# Nanobody edits at a strand and helix of a bacterial copper chaperone

A tryptophan in a β-strand is the most distinctive residue of this site on a copper chaperone from a Saprospiraceae bacterium. The site also takes in a neighbouring helix and nearby loops. The binder was a 124-residue nanobody. All structures and binding outcomes described here were predicted by computation, and none was measured.

Target sequence: MTATTEILVFKTDIGSPEAGKRLEPFLAALPAVLRWTVDCDDVDCVLRVEVSERLDPKRIIEQVAAAGFSCEELT

Starting nanobody: QVQLQESGGGLVQAGDSLRLSCAASGRTDSISLMGWFRQAPGKEREFVAGIEWDDGITHYADFVKGRFTISRDNVKNTVYLQMNSLKPEDTAVYYCAAIAIRDRGREFEAIVYWGQGTQVTVSS

Structure prediction before any mutation:
């Protein structure tokens, strides 16, 4: 298997692991998403999303917004 | 660390019902959500239904519109998709998915696991 993954990184306002659980059904709706982490100690509440194939970051931003959080890509 | 085994696919006629099952094994104590996706030839994989493991809250794609029902058995770590009133456009490979959660104190990690897929074919 020659899978190449990418990491997309976002600033959010996800402030706790409990709040981050709301993200599950929204990111699960994106089949390219393999895993993600939320750093609750970071002032930017960084969301790191690992994807199995190139994914437009706007798709992740839309889903995170639908979950009720702010989200912007960190480049 | 989580393995998913799907069953229940097959060939049926329009209007028929099928019940899909997906059993989770391995490190199942960390499962937070399980659900189903499908992929028809030439189309993107799309969400069908999901169920939150702790509280049983269900989520459905709009096209389901009451025809499919997701349910769970927490003792067996198994999720079911009851598919009624099947249409030819429901023909697809159906994939089970699970989200496992790892809380590492100051950060929250979620990992998605996929099954191998089971074919559902609905003839007119």
């Amino acid at each position: 298997m020659t899978a190449t993954t990418e990491i997309l990184v976002f600033k959010t306002d996800i402030g706790s692991p409990e709040a981050g659980k709301r993200l599950e059904p929204f990111l699960a709706a994106l089949p390219a998403v393999l895993r993600w982490t939320v750093d609750c100690d970071d002032v930017d509440c960084v969301l790191r999303v690992e994807v199995s194939e190139r994914l437009d970051p706007k798709r992740i931003i839309e889903q995170v917004a639908a979950a009720g959080f702010s989200c912007e890509e960190l480049t | 660390q989580v393995q998913l085994q799907e069953s229940g696919g097959g060939l049926v006629q329009a209007g028929d019902s099928l019940r899909l099952s997906c059993a989770a094994s391995g490190r199942t104590d960390s499962i937070s959500l399980m659900g189903w996706f499908r992929q028809a030839p030439g189309k993107e994989r799309e969400f069908v239904a999901g169920i939150e493991w702790d509280d049983g809250i269900t989520h459905y794609a709009d096209f389901v519109k009451g025809r499919f029902t997701i349910s769970r058995d927490n003792v067996k770590n198994t999720v079911y998709l009851q598919m009624n009133s099947l249409k030819p456009e429901d023909t697809a490979v159906y994939y089970c998915a699970a989200i496992a959660i790892r809380d590492r104190g100051r950060e929250f990690e979620a990992i998605v696991y996929w099954g191998q897929g089971t074919q559902v074919t609905v003839s007119s």

Numbering runs sequentially along each chain and follows no antibody scheme. In the starting model, the nanobody's CDR3 ran alongside the target strand that carries W36, while CDR1, CDR2 and the framework met the helix around target E24 and P25. Each mutant was made from the best design so far, the incumbent, and compared with it. All edits were to the nanobody.

## 1. L33V and A110G

With L33V in CDR1 and A110G in CDR3, predicted affinity decreased sharply. L33 had rested against target P25, and A110 had touched target W36 while hydrogen bonding to it through the backbone. The mutant could not be placed reliably on the target. Both edits removed nonpolar surface, and glycine may also have loosened the paired strand, but their effects could not be separated. The starting design was retained.

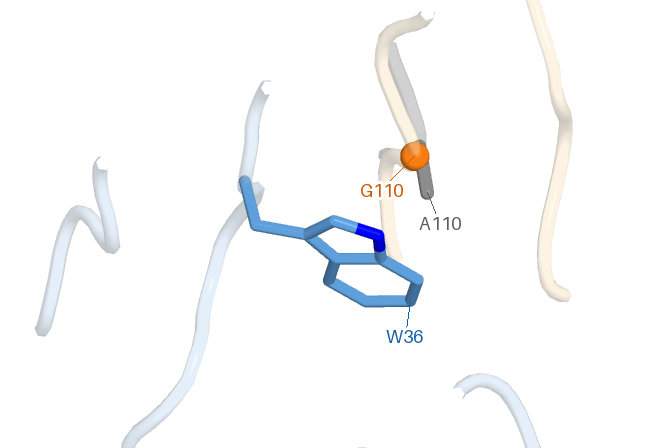
A110G is shown near target W36, with the old side chain gray, the new one orange and target residues blue, as in all close-ups. The close-ups each come from a single predicted structure, whose polar contacts are dashed; the text follows the consensus of the predictions, so the two can differ.

## 2. R106K

The CDR3 edit R106K left predicted affinity essentially unchanged and was not kept. Arginine had formed a salt bridge with target D41 and a backbone hydrogen bond with target C40. Lysine preserved the backbone bond and still touched D41 but lost the salt bridge, which suggested that this ion pair contributed little.

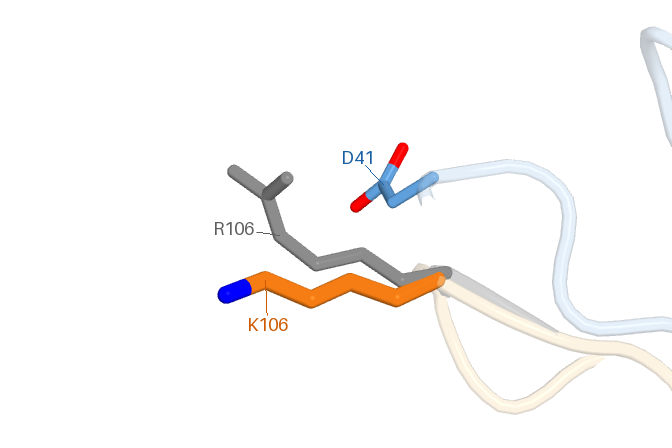
R106K is shown beside target D41.

## 3. E107R

Reversing a CDR3 charge with E107R gave neither a predicted gain nor a loss. Glutamate had lain against target D39, bringing like charges together. Arginine removed that repulsion and maintained the contact, though without forming a salt bridge. Charge alone seemed to matter little here, and the starting design remained the incumbent.

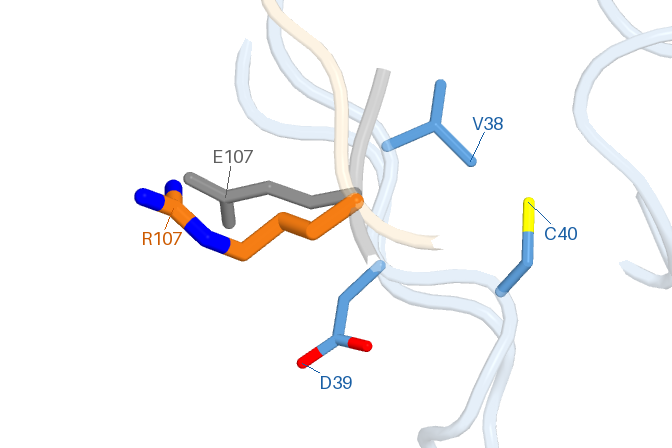
E107R is shown with target V38, D39 and C40.

## 4. L33F and E52Y

The mutant combining L33F in CDR1 with E52Y in CDR2 was predicted to bind better. Where leucine had met only target P25, phenylalanine also reached E24. Glutamate at position 52 had merely grazed P25, whereas tyrosine lay against target K21 and E24 and hydrogen bonded to the K21 backbone. Elsewhere, nanobody F47 gained contact with P25, nanobody I99 lost target A28, and nanobody D54 came near the like-charged target E18.

Aromatic rings can cover a proline and the aliphatic stems of charged residues, so fuller coverage of the helix plausibly explained the result. Neither edit could be credited alone, and both were carried forward.

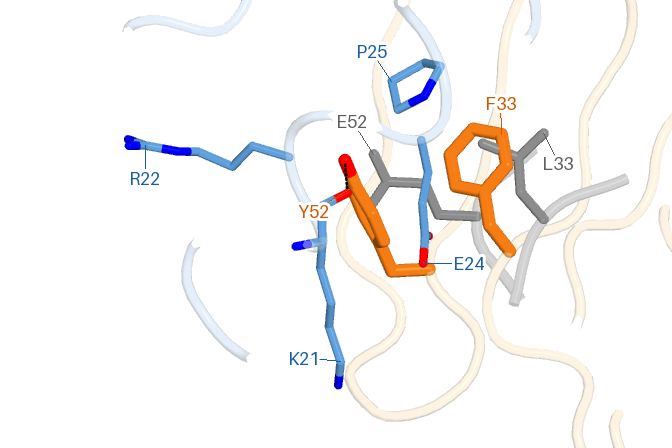
E52Y and L33F are shown with target K21, R22, E24 and P25.

## 5. R106K

On the new incumbent, R106K ranked about level in the prediction. Lysine retained the backbone hydrogen bond to target C40 but this time gave up all contact with target D41, salt bridge included. That contact again appeared dispensable. The incumbent, with its arginine, stayed in place.

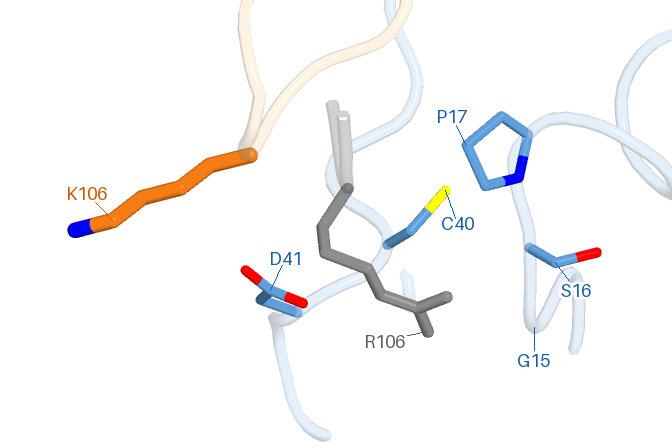
R106K is shown with target G15, S16, P17, C40 and D41.

## 6. E107W

E107W in CDR3 produced a predicted gain and was adopted. Tryptophan removed the like-charge pairing with target D39, remained against that residue and extended to target T37. Because arginine had also removed the repulsion without benefit, the likelier explanation was the broad indole ring covering more of the strand's surface.

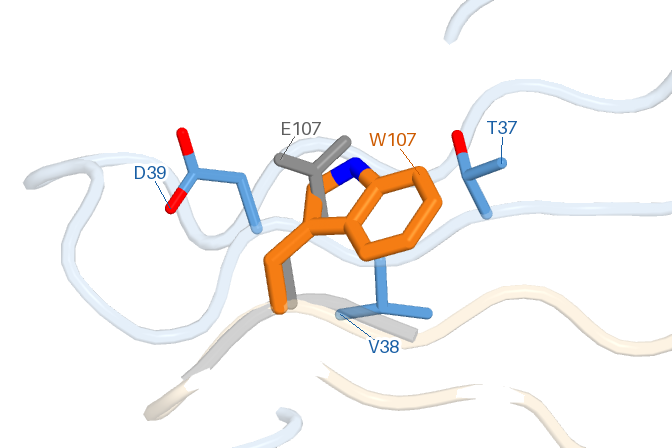
E107W is shown with target T37, V38 and D39.

## 7. F33K

The CDR1 mutant F33K came out far behind in the prediction and was discarded. Phenylalanine had covered target E24 and P25; with lysine, no dependable arrangement of the complex emerged. A flexible, charged side chain was presumably a poor substitute for a ring against proline, although there were no new contacts to confirm this.

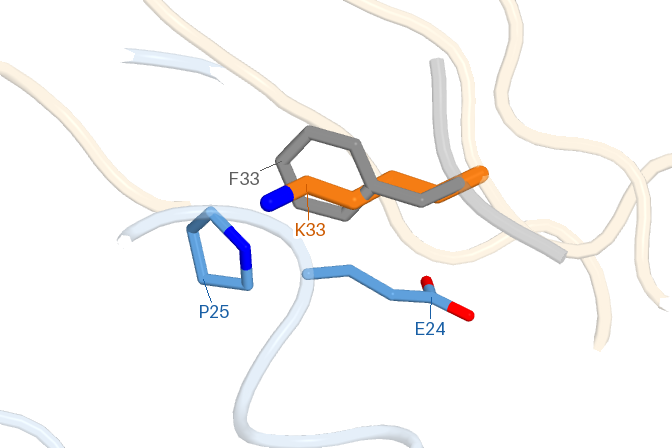
F33K is shown near target E24 and P25.

## 8. H59Y and F108V

A large predicted loss followed H59Y in CDR2 together with F108V in CDR3. The histidine had made no consistent contact in this incumbent, and tyrosine reached target P25 and F26. F108 had nestled among target P17, G20, V38 and C40. Valine kept the backbone hydrogen bond to V38 but otherwise touched only P17. Underfilling the space between helix and strand was a plausible cause, though harm from the tyrosine could not be excluded. Neither edit was kept.

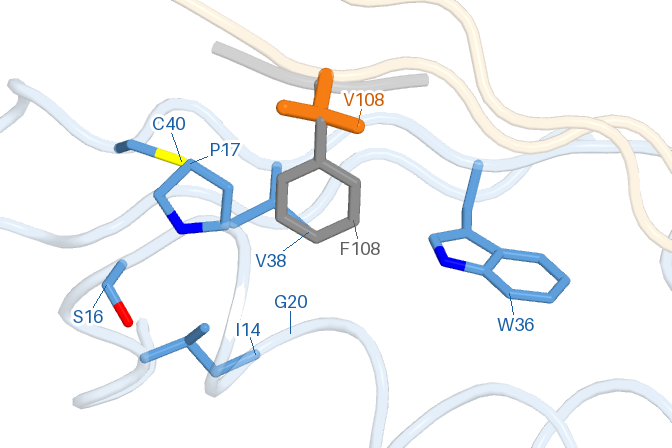
F108V is shown with target residues including P17, G20, V38 and C40.

## 9. D103I

Predicted affinity increased with D103I in CDR3. Aspartate had had no stable partner on the target, whereas isoleucine settled against target P17. Nanobody R106 also gained a hydrogen bond to the backbone of target C40. Exchanging an unpaired charge for a nonpolar group probably suited the proline ring and may have steadied the loop. This mutant became the incumbent.

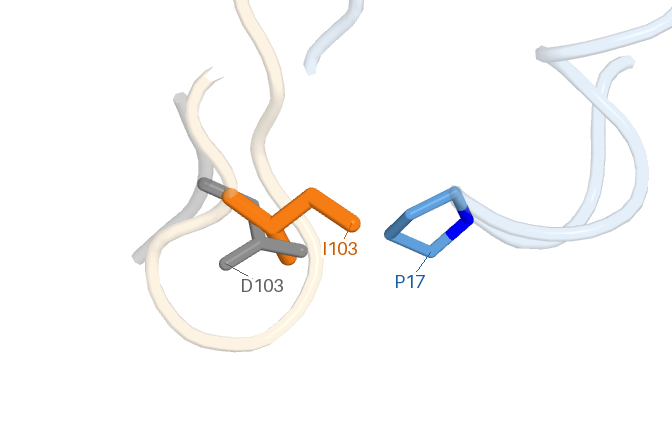
D103I is shown beside target P17.

## 10. I99Y

The CDR3 edit I99Y was predicted to bind much worse. Isoleucine had sat against target E24 and W36. Tyrosine kept those contacts and added target A28, including a hydrogen bond to its backbone. The surroundings shifted, however: nanobody F37, F47 and F108 lost target A29, P25 and V38, respectively, while nanobody Y52 gained P25, and nanobody I101 and F108 gained target K21. The larger ring seemed to win its own contacts by displacing established ones. Isoleucine was retained.

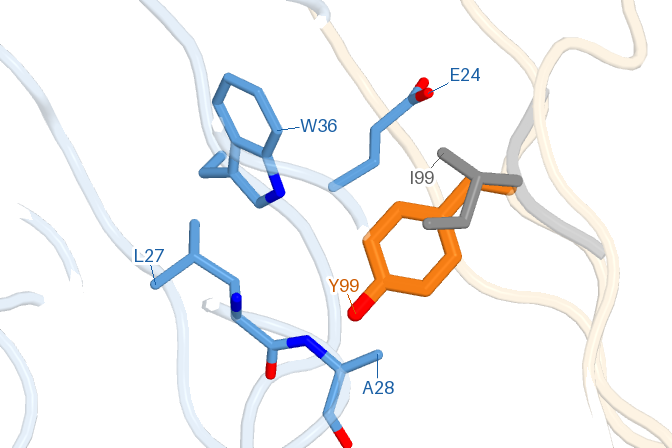
I99Y is shown with target E24, L27, A28 and W36.

## 11. F33K

Applied to the current incumbent, F33K ranked lower in predicted affinity and was set aside. This time lysine formed a salt bridge with target E24, but the ring's coverage of E24 and P25 disappeared. Nanobody S32 lost its hydrogen bond to E24, and nanobody F37 lost target A28 and A29. A new hydrogen bond from nanobody Y52 to E24, and new contacts from nanobody F108 to target K21 and W36, evidently did not compensate. Both lysine mutants suggested that nonpolar coverage suited this position better than complementary charge.

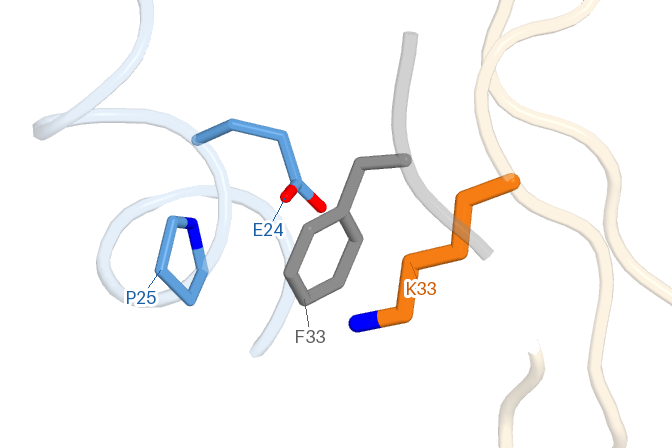
F33K is shown with target E24 and P25.

## 12. V112W

Predicted affinity fell steeply with V112W in CDR3. Valine had fitted against target A28 and W36 while its backbone hydrogen bonded to that of target L34. The mutant yielded no trustworthy model of the complex. Tryptophan may have been too bulky to fit there while preserving the strand pairing, and the incumbent was unchanged.

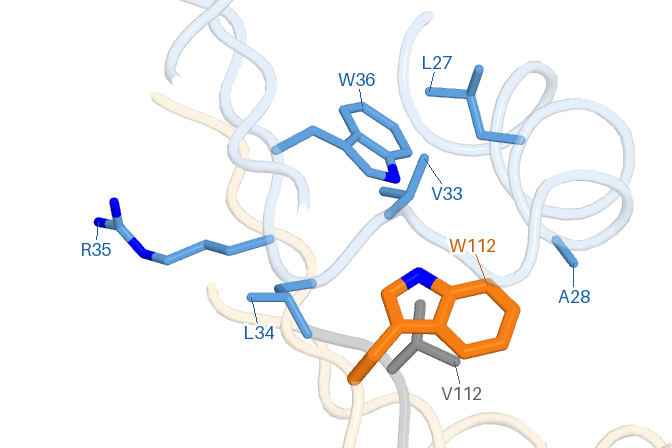
V112W is shown with target residues including A28, L34 and W36.

## 13. I99A

Shortening the CDR3 side chain with I99A brought a predicted loss, so the edit was dropped. Alanine still touched target E24 but no longer reached target W36, probably leaving a gap beside the indole. Together with the tyrosine result, this pointed to a position suited to a medium-sized nonpolar residue.

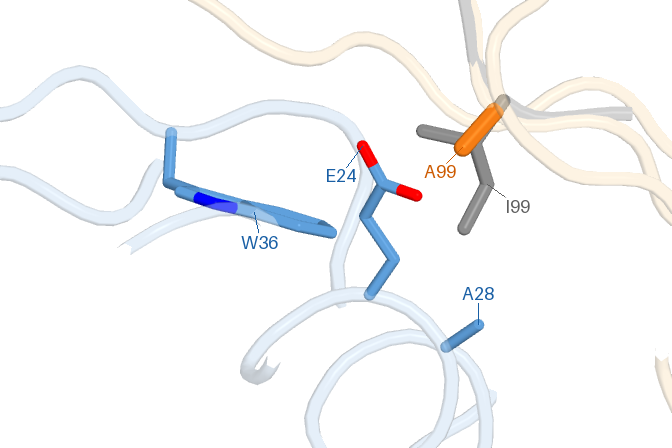
I99A is shown with target E24, A28 and W36.

## 14. S32D and F108Y

The mutant carrying S32D in CDR1 and F108Y in CDR3 ranked far lower in the prediction. Serine's hydrogen bond to target E24 vanished, and aspartate found no lasting partner. Position 108 left target P17, G20, V38 and C40 for W36, and its backbone hydrogen bond moved from V38 to W36. Nanobody R45 and H59 also lost target P31 and P25, respectively.

These changes suggested that the binder had slipped along the strand. An acid near E24, an added hydroxyl in a largely nonpolar recess, or both could have been responsible. Neither edit was carried forward.

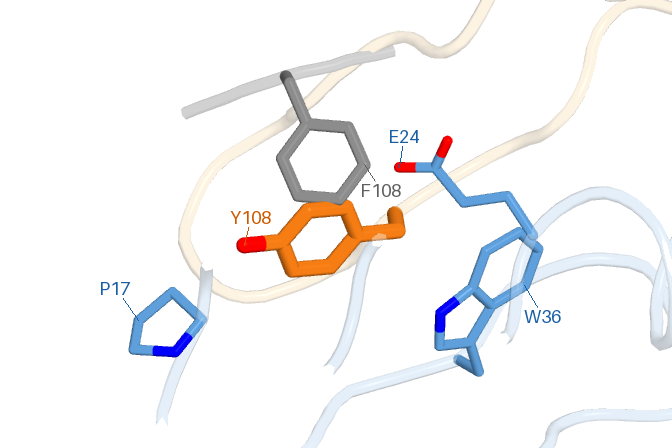
F108Y is shown with target P17, E24 and W36, with the old binder laid onto the new pose.

## 15. S32L

On its own, the CDR1 edit S32L caused a large predicted loss. Leucine could not reproduce serine's hydrogen bond to target E24 and only brushed K21 and E24. Nanobody H59 lost target P25, and nanobody R106 lost a hydrogen bond to the target C40 backbone. Like the aspartate mutant, this was consistent with a need for a small hydrogen-bond donor facing E24. Serine stayed.

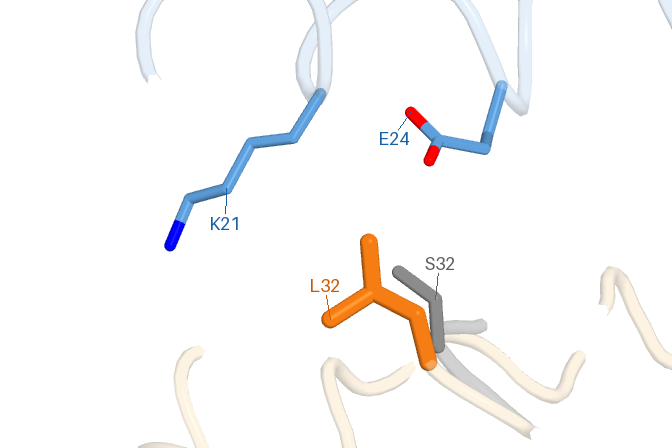
S32L is shown with target K21 and E24.

## 16. Y52S and R106W

Together, Y52S in CDR2 and R106W in CDR3 were predicted to bind worse. Serine lost tyrosine's contact with target K21, including the hydrogen bond to its backbone. Tryptophan retained the backbone pairing with target C40, still touched C40 and D41, and added S16 and P17. It gave up arginine's salt bridge to D41 and its additional hydrogen bonds to the target G15 and C40 backbones. Nanobody F47 lost target P25, nanobody V112 exchanged contact with target W36 for L34, and nanobody I101 gained K21.

The earlier tolerance of lysine at position 106 made the missing tyrosine a reasonable suspect, but neither edit was isolated. The incumbent was retained.

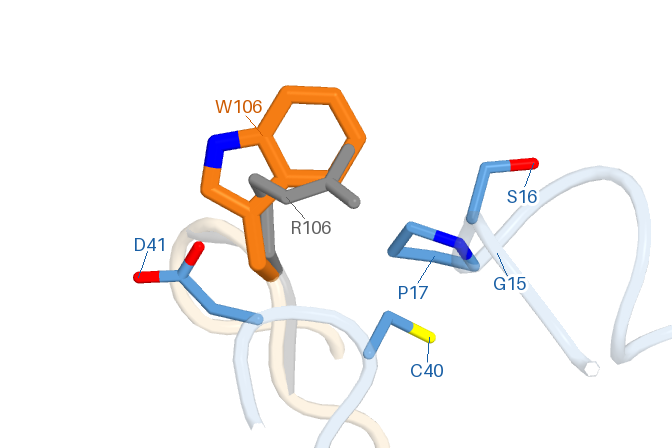
R106W is shown with target G15, S16, P17, C40 and D41.

## The best design and what the target favored

The best design was mutant 9, carrying L33F, E52Y, D103I and E107W. It was predicted to bind far better than the start, and its interface was modelled with confidence.

Final nanobody: QVQLQESGGGLVQAGDSLRLSCAASGRTDSISFMGWFRQAPGKEREFVAGIYWDDGITHYADFVKGRFTISRDNVKNTVYLQMNSLKPEDTAVYYCAAIAIRIRGRWFEAIVYWGQGTQVTVSS

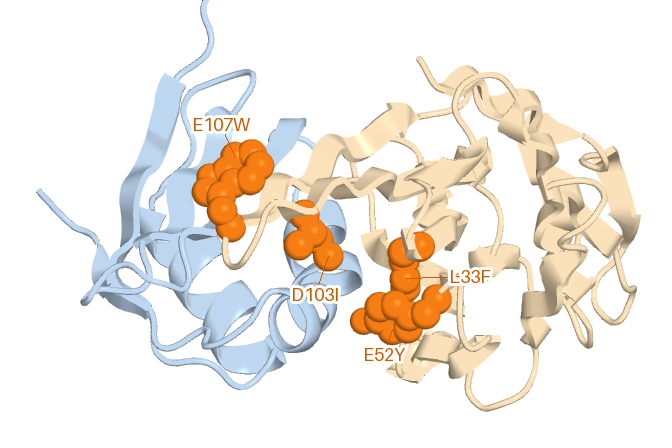
The whole final complex is shown with the target pale blue, the binder pale orange and the side chains that differ from the start as orange spheres.

The predictions favored a CDR3 paired with the target strand and its following loop, through backbone hydrogen bonds from nanobody R106, F108, A110 and V112 to target C40, V38, W36 and L34, respectively. Beside target W36, they favored modest nonpolar side chains, with isoleucine at 99 and valine at 112. Nanobody A110 and F108 also looked worth preserving, although each was changed only alongside another edit. Predicted gains came from added nonpolar coverage: tryptophan at 107 over target T37 and D39, isoleucine at 103 against target P17, and the pair of F33 and Y52 over target K21, E24 and P25. At position 32, the models favored a small hydrogen-bond donor for target E24.

The predictions argued against large aromatics at 99 or 112, alanine at 99, leucine at 32 and lysine in place of the ring at 33. Charge matching offered little where it was tested: arginine at 107 brought no predicted benefit, and the salt bridge from 106 appeared expendable. Overall, the models favored nonpolar side chains sized to the available space around an undisturbed backbone pairing.